Sequence edits to a nanobody designed against MraZ

The target was the transcriptional regulator MraZ from Actinomycetota.

Target sequence: MFLGTYTPKLDDKGRLTLPAKFRDALAGGLMVTKSQDHSLAVYPRDEFEKLARRASQASRSNPEARAFLRSLAAATDEQHPDAQGRITLSADHRRYANLSKDCVVIGSVDYLEIWDAQAWQEYQQAHEENFSAATDETLRDII

Starting nanobody (VHH), numbered sequentially: DVQLQASGGGSVQAGGSLRLSCVASQNIENFIAQGWYRQVPGSQRERVALIINSDIFYAGSVEGRFTISRDNAKNSIYLQMNNLKPEDSAVYYCRALSREEYWGQGTQVTVSS

Predicted structure:
């Protein structure tokens, strides 16, 4: 389970150190892919395989699921973190997410998100009041 | 250095429409954010309509009445303002954010009842 917000820095070689508390969950391999909000998603290998299996099964009878699977596969880079817990973000991924030196890593329960720090700050400011109102009502139903 | 030139303001009666334009001195398509803010004298600038990494956000007070758009070939962003109300009267500023923040000089919008 991935929770919390972290502010790692991207080095000159495009490497990003993953939060220490998540390294064991990702040591067996991970998938970096594009998200629709111009951030990156990092899945543990097993979570990505579950997603890909469900999409593959759906793609036989659903053109939208087939298009999703194709896009997901084309955008995905498989990696293993190095001894220091670093992954290398491709130039294409860094360009897509508008990444600079300052990044934000967000736990999204089953996967991680990687954002440019300035973009994340703008995104949070734009959503802050809507999140508060929706959270009050949504959490009441869940709890 | 990026320069932004806002235009299209003016005086209209309530219920009327205006279209604001902001022309940038260079391509801003890949900037983190572009958008429109407004300020009434004595108040802080408030967000009106934003493009953040291609996602669009509106202030609740203008949602459904205002539309932001972008023409990357012309290095421009626009704000179509429909069903204008007196409380929309303000100086409207365009903003672009790369690693640095850039502001236009503003254009006055005045809505009379």

All structures and binding effects described here were computed, and experiments might show something different.

Step 1. The edits S54G in CDR2 and L97I in CDR3 were predicted to destabilize the complex severely relative to the starting design. Binder Ser54 had only grazed target His38, whereas binder Leu97 had rested against target Glu122. The variant could not be placed reliably on the target, so its contacts were unknown. Glycine loosens a backbone and isoleucine branches closer to it than leucine does, and either change may have mattered. The starting design remained the current lead.

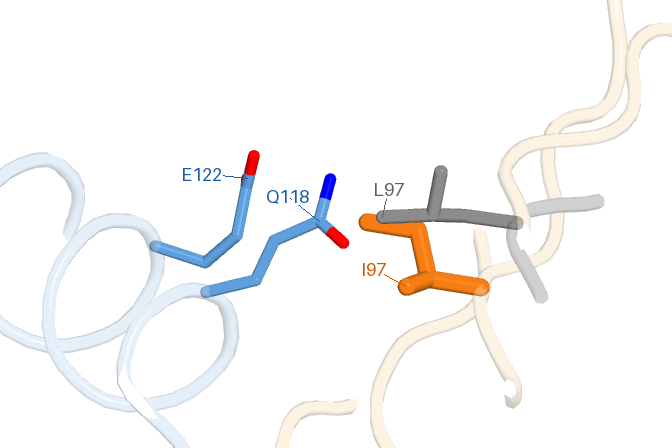
L97I is shown beside target Gln118 and Glu122, with the old side chain in gray, the new one in orange and target residues in blue. In every panel, a dashed line is a polar contact in that particular model; the text goes by what most predictions agree on, which may be fewer bonds.

Step 2. A large predicted destabilization followed A33R in CDR1 with R95Y and R99Y in CDR3. Binder Arg95 and Arg99 had formed salt bridges with target Glu122 and Asp116, respectively, and Arg99 had also hydrogen-bonded to target Asn98, Ser100 and Gln118. No dependable pose emerged. Losing both charge pairs was a plausible cause, and a new arginine at binder position 33, on the fringe of Glu122, apparently did not compensate.

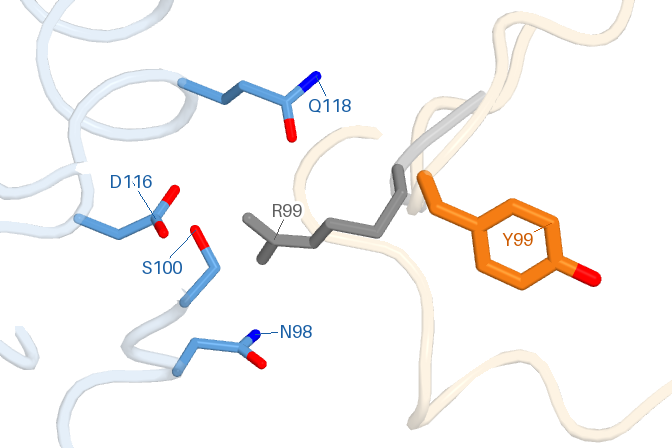
R99Y is overlaid on the earlier pose, near target Asn98, Ser100, Asp116 and Gln118.

Step 3. Together, A33N in CDR1 and F57H in CDR2 were predicted to destabilize the complex greatly. Binder Ala33 had made little contact, but Phe57 had lain against Tyr123, Ala126 and His127 on a target helix. The smaller, more polar histidine may have covered that surface poorly, although the variant's uncertain placement left this untested.

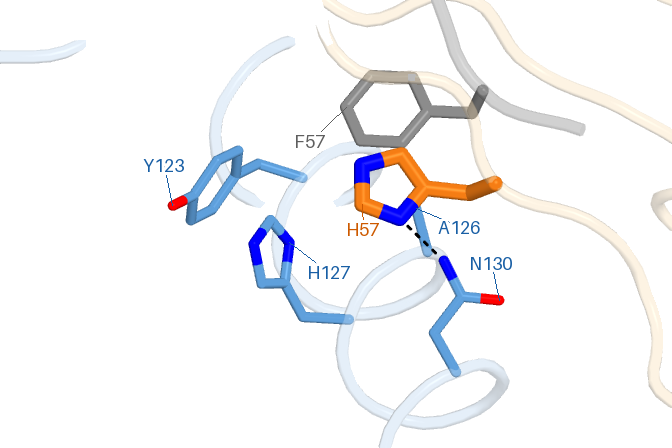
F57H is shown with target Tyr123, Ala126, His127 and Asn130.

Step 4. With I32Q in CDR1 and F57L in CDR2, the complex was predicted to be far less stable. Binder Ile32 had packed against target Gln118 and Ala119, further along the helix that met binder Phe57. One edit added polarity and the other removed an aromatic ring, but without a trustworthy pose neither could be tied to the loss.

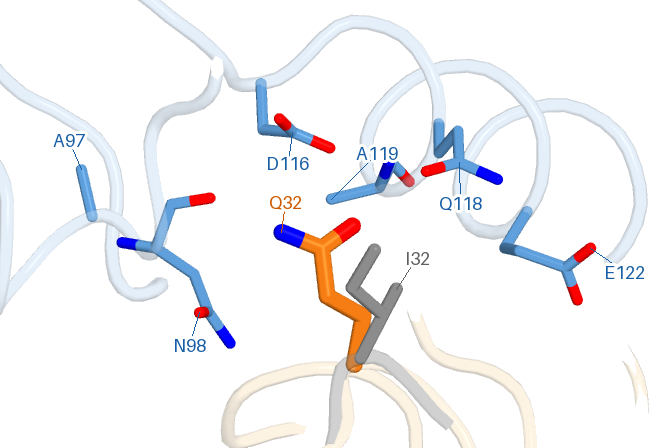
I32Q is overlaid on the earlier pose, among target residues including Asn98, Gln118 and Ala119.

Step 5. Pairing I52E in CDR2 with L97F in CDR3 was predicted to destabilize the complex strongly. Both original binder side chains had leaned on target Glu122. The variant's position was unresolved, but a glutamate there might have been repelled by Glu122, and phenylalanine might have crowded it.

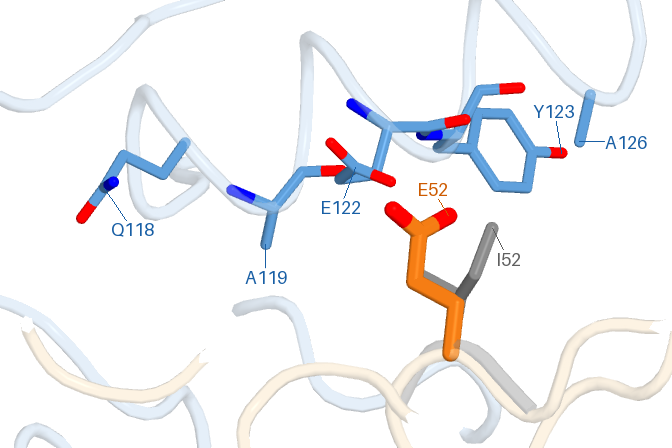
I52E is superimposed on the earlier pose, near target Ala119, Glu122 and Tyr123.

Step 6. The CDR1 edits N30L and I32F brought a steep fall in predicted stability. Binder Asn30 had bonded to target Asn98 through its backbone, which leucine could in principle also do. The bulk of binder Phe32 beside target Gln118 and Ala119 was therefore one possible cause, though no reliable pose was available to check it.

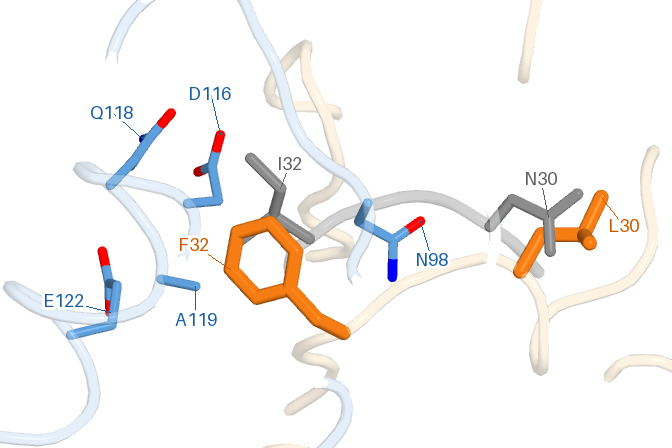
I32F and N30L are shown near target Asn98, Asp116, Gln118, Ala119 and Glu122.

Step 7. I32N in CDR1 and R99T in CDR3 were predicted to destabilize the complex, and the variant had no well-defined placement. Threonine is short and neutral, so it could not reproduce the salt bridge from binder Arg99 to target Asp116. Asparagine may also have replaced the packing of binder Ile32 poorly.

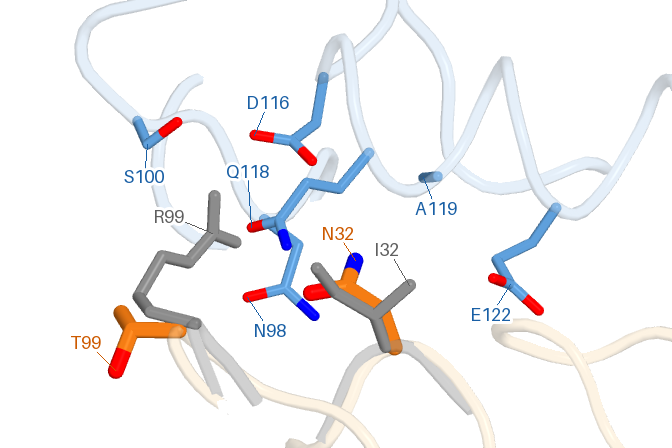
I32N and R99T are overlaid on the earlier pose, near target Asn98, Ser100, Asp116 and Gln118.

Step 8. Combining N53G and D55E in CDR2 with L97F in CDR3 was predicted to destabilize the complex severely. Binder Asn53 had met target His38 through packing and a backbone hydrogen bond, binder Asp55 had brushed target Asp37, and binder Leu97 had contacted target Glu122. The new contacts could not be established, nor the loss assigned to one edit. The starting design was still the current lead.

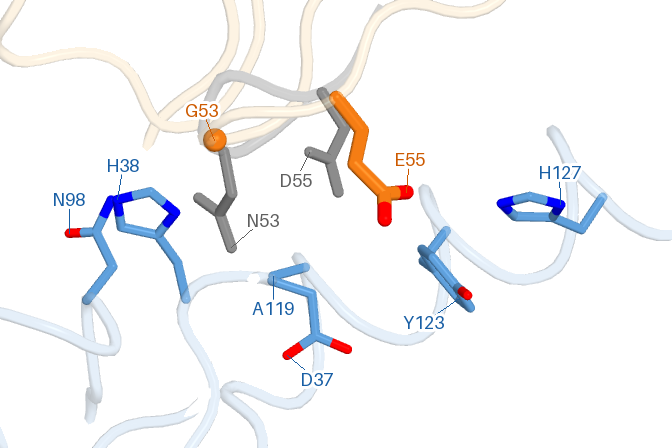
N53G and D55E are superimposed on the earlier pose, near target Asp37, His38, Tyr123 and His127.

Step 9. The CDR2 edits I52W and N53G were predicted to stabilize the complex. Whereas binder Ile52 had packed only against target Glu122, Trp52 lay against target Asp37, Trp115, Ala119, Glu122 and Tyr123 and hydrogen-bonded to the Asp37 backbone. Its broad indole ring thus spanned a target loop and helix, which probably helped. Binder Gly53 kept only faint contact with target Gln36 and His38, but may have made room for the ring.

The pose also shifted. Binder Ile32 moved from target Gln118 and Ala119 to His38, and binder Asp55 gained a hydrogen bond to target Tyr123. In the binder framework, Arg47 exchanged its bond to the backbone of target Gln125 for packing against Ala126. Both edits were carried into the current lead.

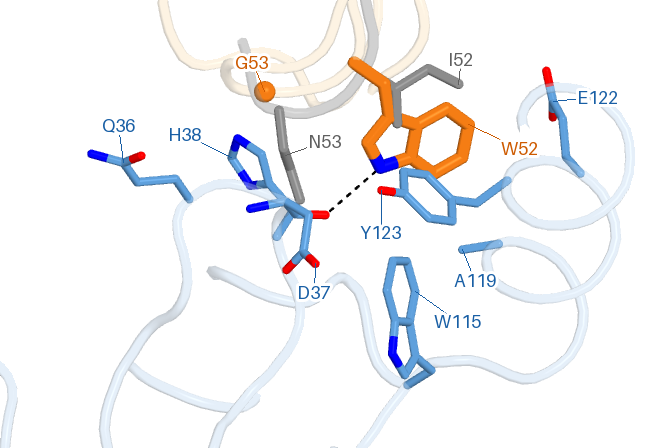
I52W and N53G are shown with the old binder laid onto the new pose, among target residues including Asp37, His38, Trp115 and Tyr123.

Step 10. Predicted stability rose with I32T, D55E and S98G, one edit in each CDR. Binder Thr32 stayed against target His38 and hydrogen-bonded to target Asn98, where isoleucine had only packed. Binder Glu55 kept the bond to target Tyr123, packed against that residue and, presumably through its extra length, also bonded to target His127. Binder Gly98 lost the backbone bond that serine had made to target Asn98, while binder Asn30 gained one, and binder Phe57 drew away from target Tyr123 and Asn130. The new polar contacts may have outweighed these losses, and all three edits were kept.

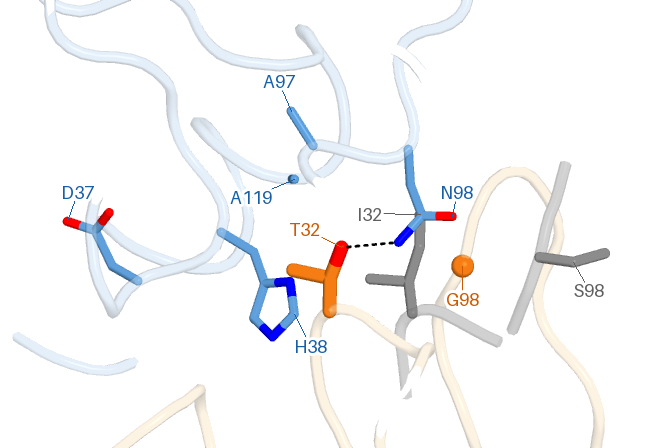
I32T and S98G are shown with target Asp37, His38, Ala97, Asn98 and Ala119.

Step 11. T32A in CDR1, with E55D and Y58S in CDR2, was predicted to destabilize the complex greatly. Binder Ala32 still touched target His38 but had no hydroxyl for target Asn98, and the shorter binder Asp55 bonded to target Tyr123 without reaching His127. This supported a role for the hydrogen bonds gained in step 10. Binder position 58 only skimmed target Asn130 before and after, although removing its ring could also have contributed. The current lead was retained.

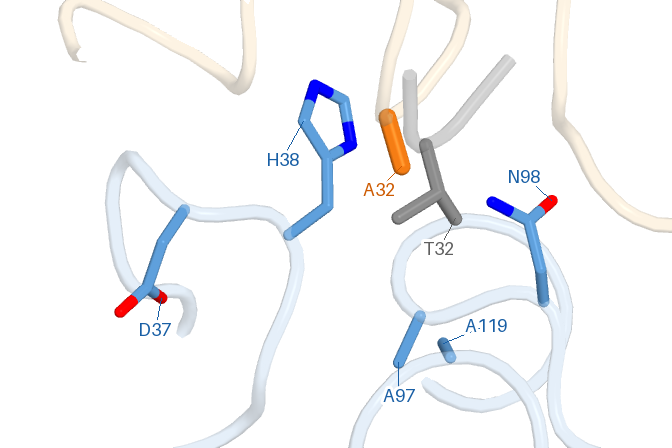
T32A is shown with target Asp37, His38, Ala97, Asn98 and Ala119.

Step 12. The neighbouring CDR2 edits F57R and Y58H produced a large predicted destabilization. Binder Phe57 had covered target Ala126 and His127, while Tyr58 had been peripheral. No credible pose was obtained. As in steps 3 and 4, the result suggested that this surface suited phenylalanine, though position 57 was never edited alone.

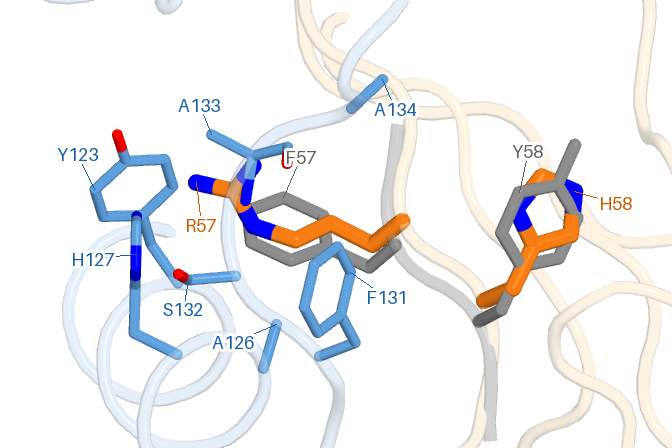
F57R and Y58H are overlaid on the earlier pose, near target Tyr123, Ala126, His127 and Phe131.

Step 13. N30D in CDR1 and E101Q in CDR3 left predicted stability essentially unchanged. Binder Asp30 preserved the bond to target Asn98, as expected for a contact made by the backbone. Binder Gln101 removed a negative charge from the vicinity of target Glu122, yet the pair gave no net benefit and was not carried forward.

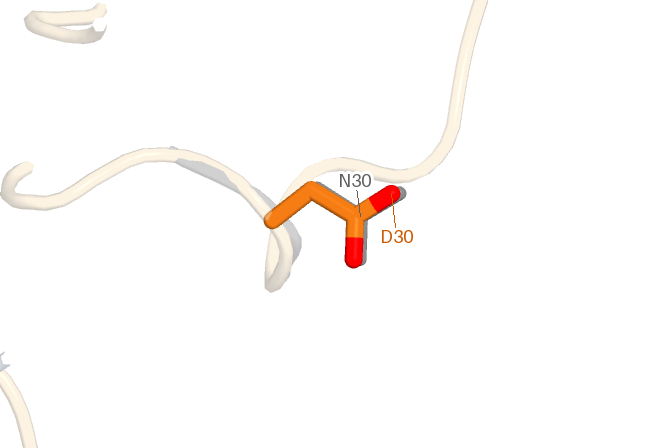
N30D is shown with no target residue close enough to be drawn.

Step 14. Introducing Q34M in CDR1 and S54N in CDR2 was predicted to stabilize the complex. Binder Asn54 hydrogen-bonded to target Gln36, which the shorter serine had scarcely reached. Binder Arg99 also gained a backbone bond to target Asn98, and binder Glu101 no longer sat close to target Glu122. Position 34 made no persistent target contact with either side chain, so any contribution from methionine was probably indirect. This variant became the current lead.

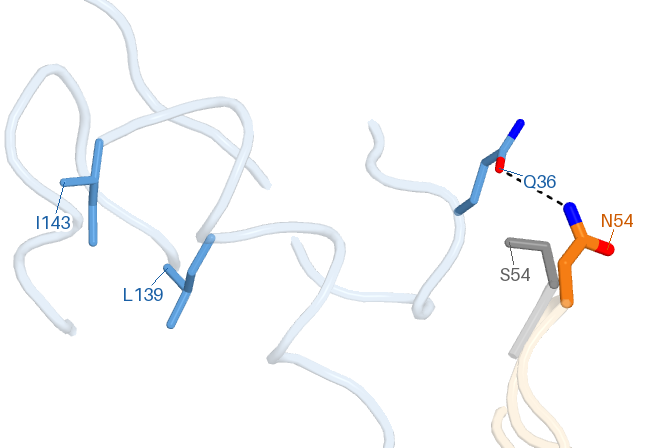
S54N is shown with target Gln36, Leu139 and Ile143.

Step 15. The complex was predicted to be destabilized by W52F in CDR2 with R99G in CDR3. Binder Phe52 touched the same target residues as tryptophan but, lacking the indole NH, made no bond to the backbone of target Asp37. Binder Gly99 lost the backbone bond to target Asn98, and binder Asn54 lost its bond to target Gln36. Binder Glu55 also came near the similarly charged Asp37. Aromatic packing apparently could not offset these changes, and neither edit was kept.

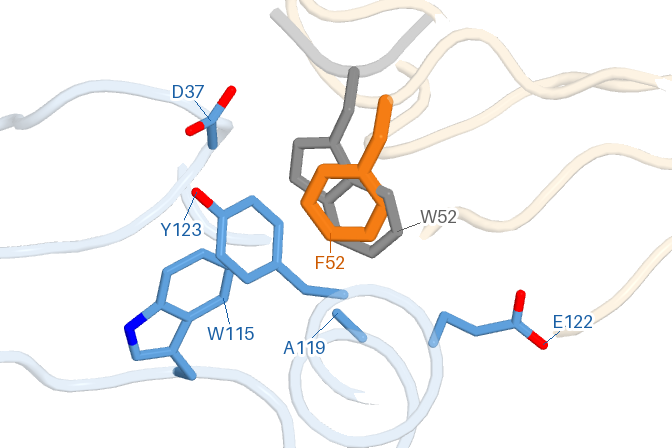
W52F is shown with target Asp37, Trp115, Ala119, Glu122 and Tyr123.

Step 16. L50V and G53L, both in CDR2, were predicted to destabilize the complex severely. Binder Leu50 and Gly53 had made only marginal contact with target Ala126 and Gln36, respectively, and the variant could not be positioned reliably, so contacts did not explain the result. Leucine at position 53 may have crowded the target loop or disfavoured a backbone shape open to glycine.

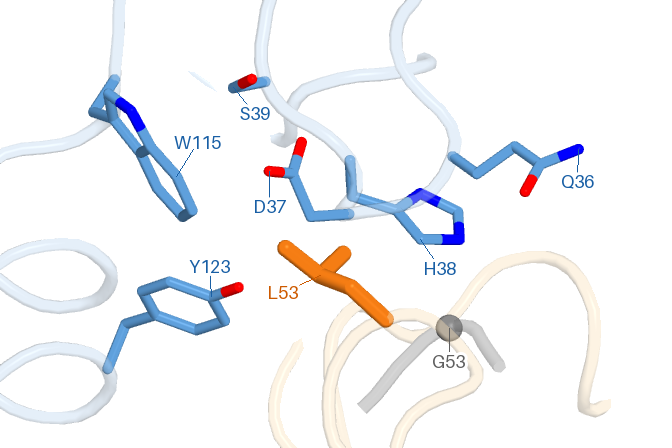
G53L is overlaid on the earlier pose, near target Gln36, Asp37, His38 and Ser39.

The best design was that of step 14, carrying I32T, Q34M, I52W, N53G, S54N, D55E and S98G. Its complex was predicted to be far more stable than the starting one, and its interface was modelled with confidence.

Final sequence: DVQLQASGGGSVQAGGSLRLSCVASQNIENFTAMGWYRQVPGSQRERVALIWGNEIFYAGSVEGRFTISRDNAKNSIYLQMNNLKPEDSAVYYCRALGREEYWGQGTQVTVSS

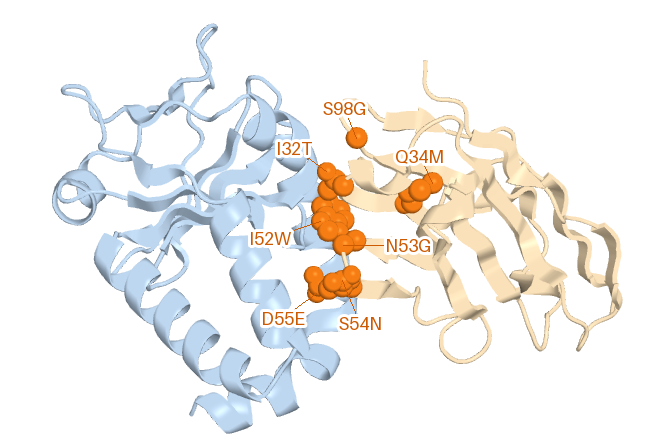
The whole final complex is shown with the target in pale blue, the binder in pale orange and the side chains that differ from the start as orange spheres.

Overall, the predictions favoured a binder that engaged both the target helix around Ala119 to His127 and the adjacent Gln36 to His38 segment. At the centre they favoured a large aromatic residue able to donate a hydrogen bond, binder Trp52, with glycine beside it. Around this they favoured polar side chains of suitable reach: binder Thr32 for target Asn98, binder Asn54 for target Gln36, and binder Glu55 for target Tyr123 and His127. Binder Phe57 and Leu97 supplied nonpolar packing along the helix, while binder Arg95 and Arg47 paired with target Glu122 and Glu129. Binder positions 30, 31 and 99 bonded through their backbones.

The predictions disfavoured variants that replaced binder Phe57, Leu97 or the CDR3 arginines, put an acid at position 52 or leucine at 53, or gave up the hydrogen bonds at 32, 52 and 55. Because every step combined edits, these preferences for individual positions remained inferences.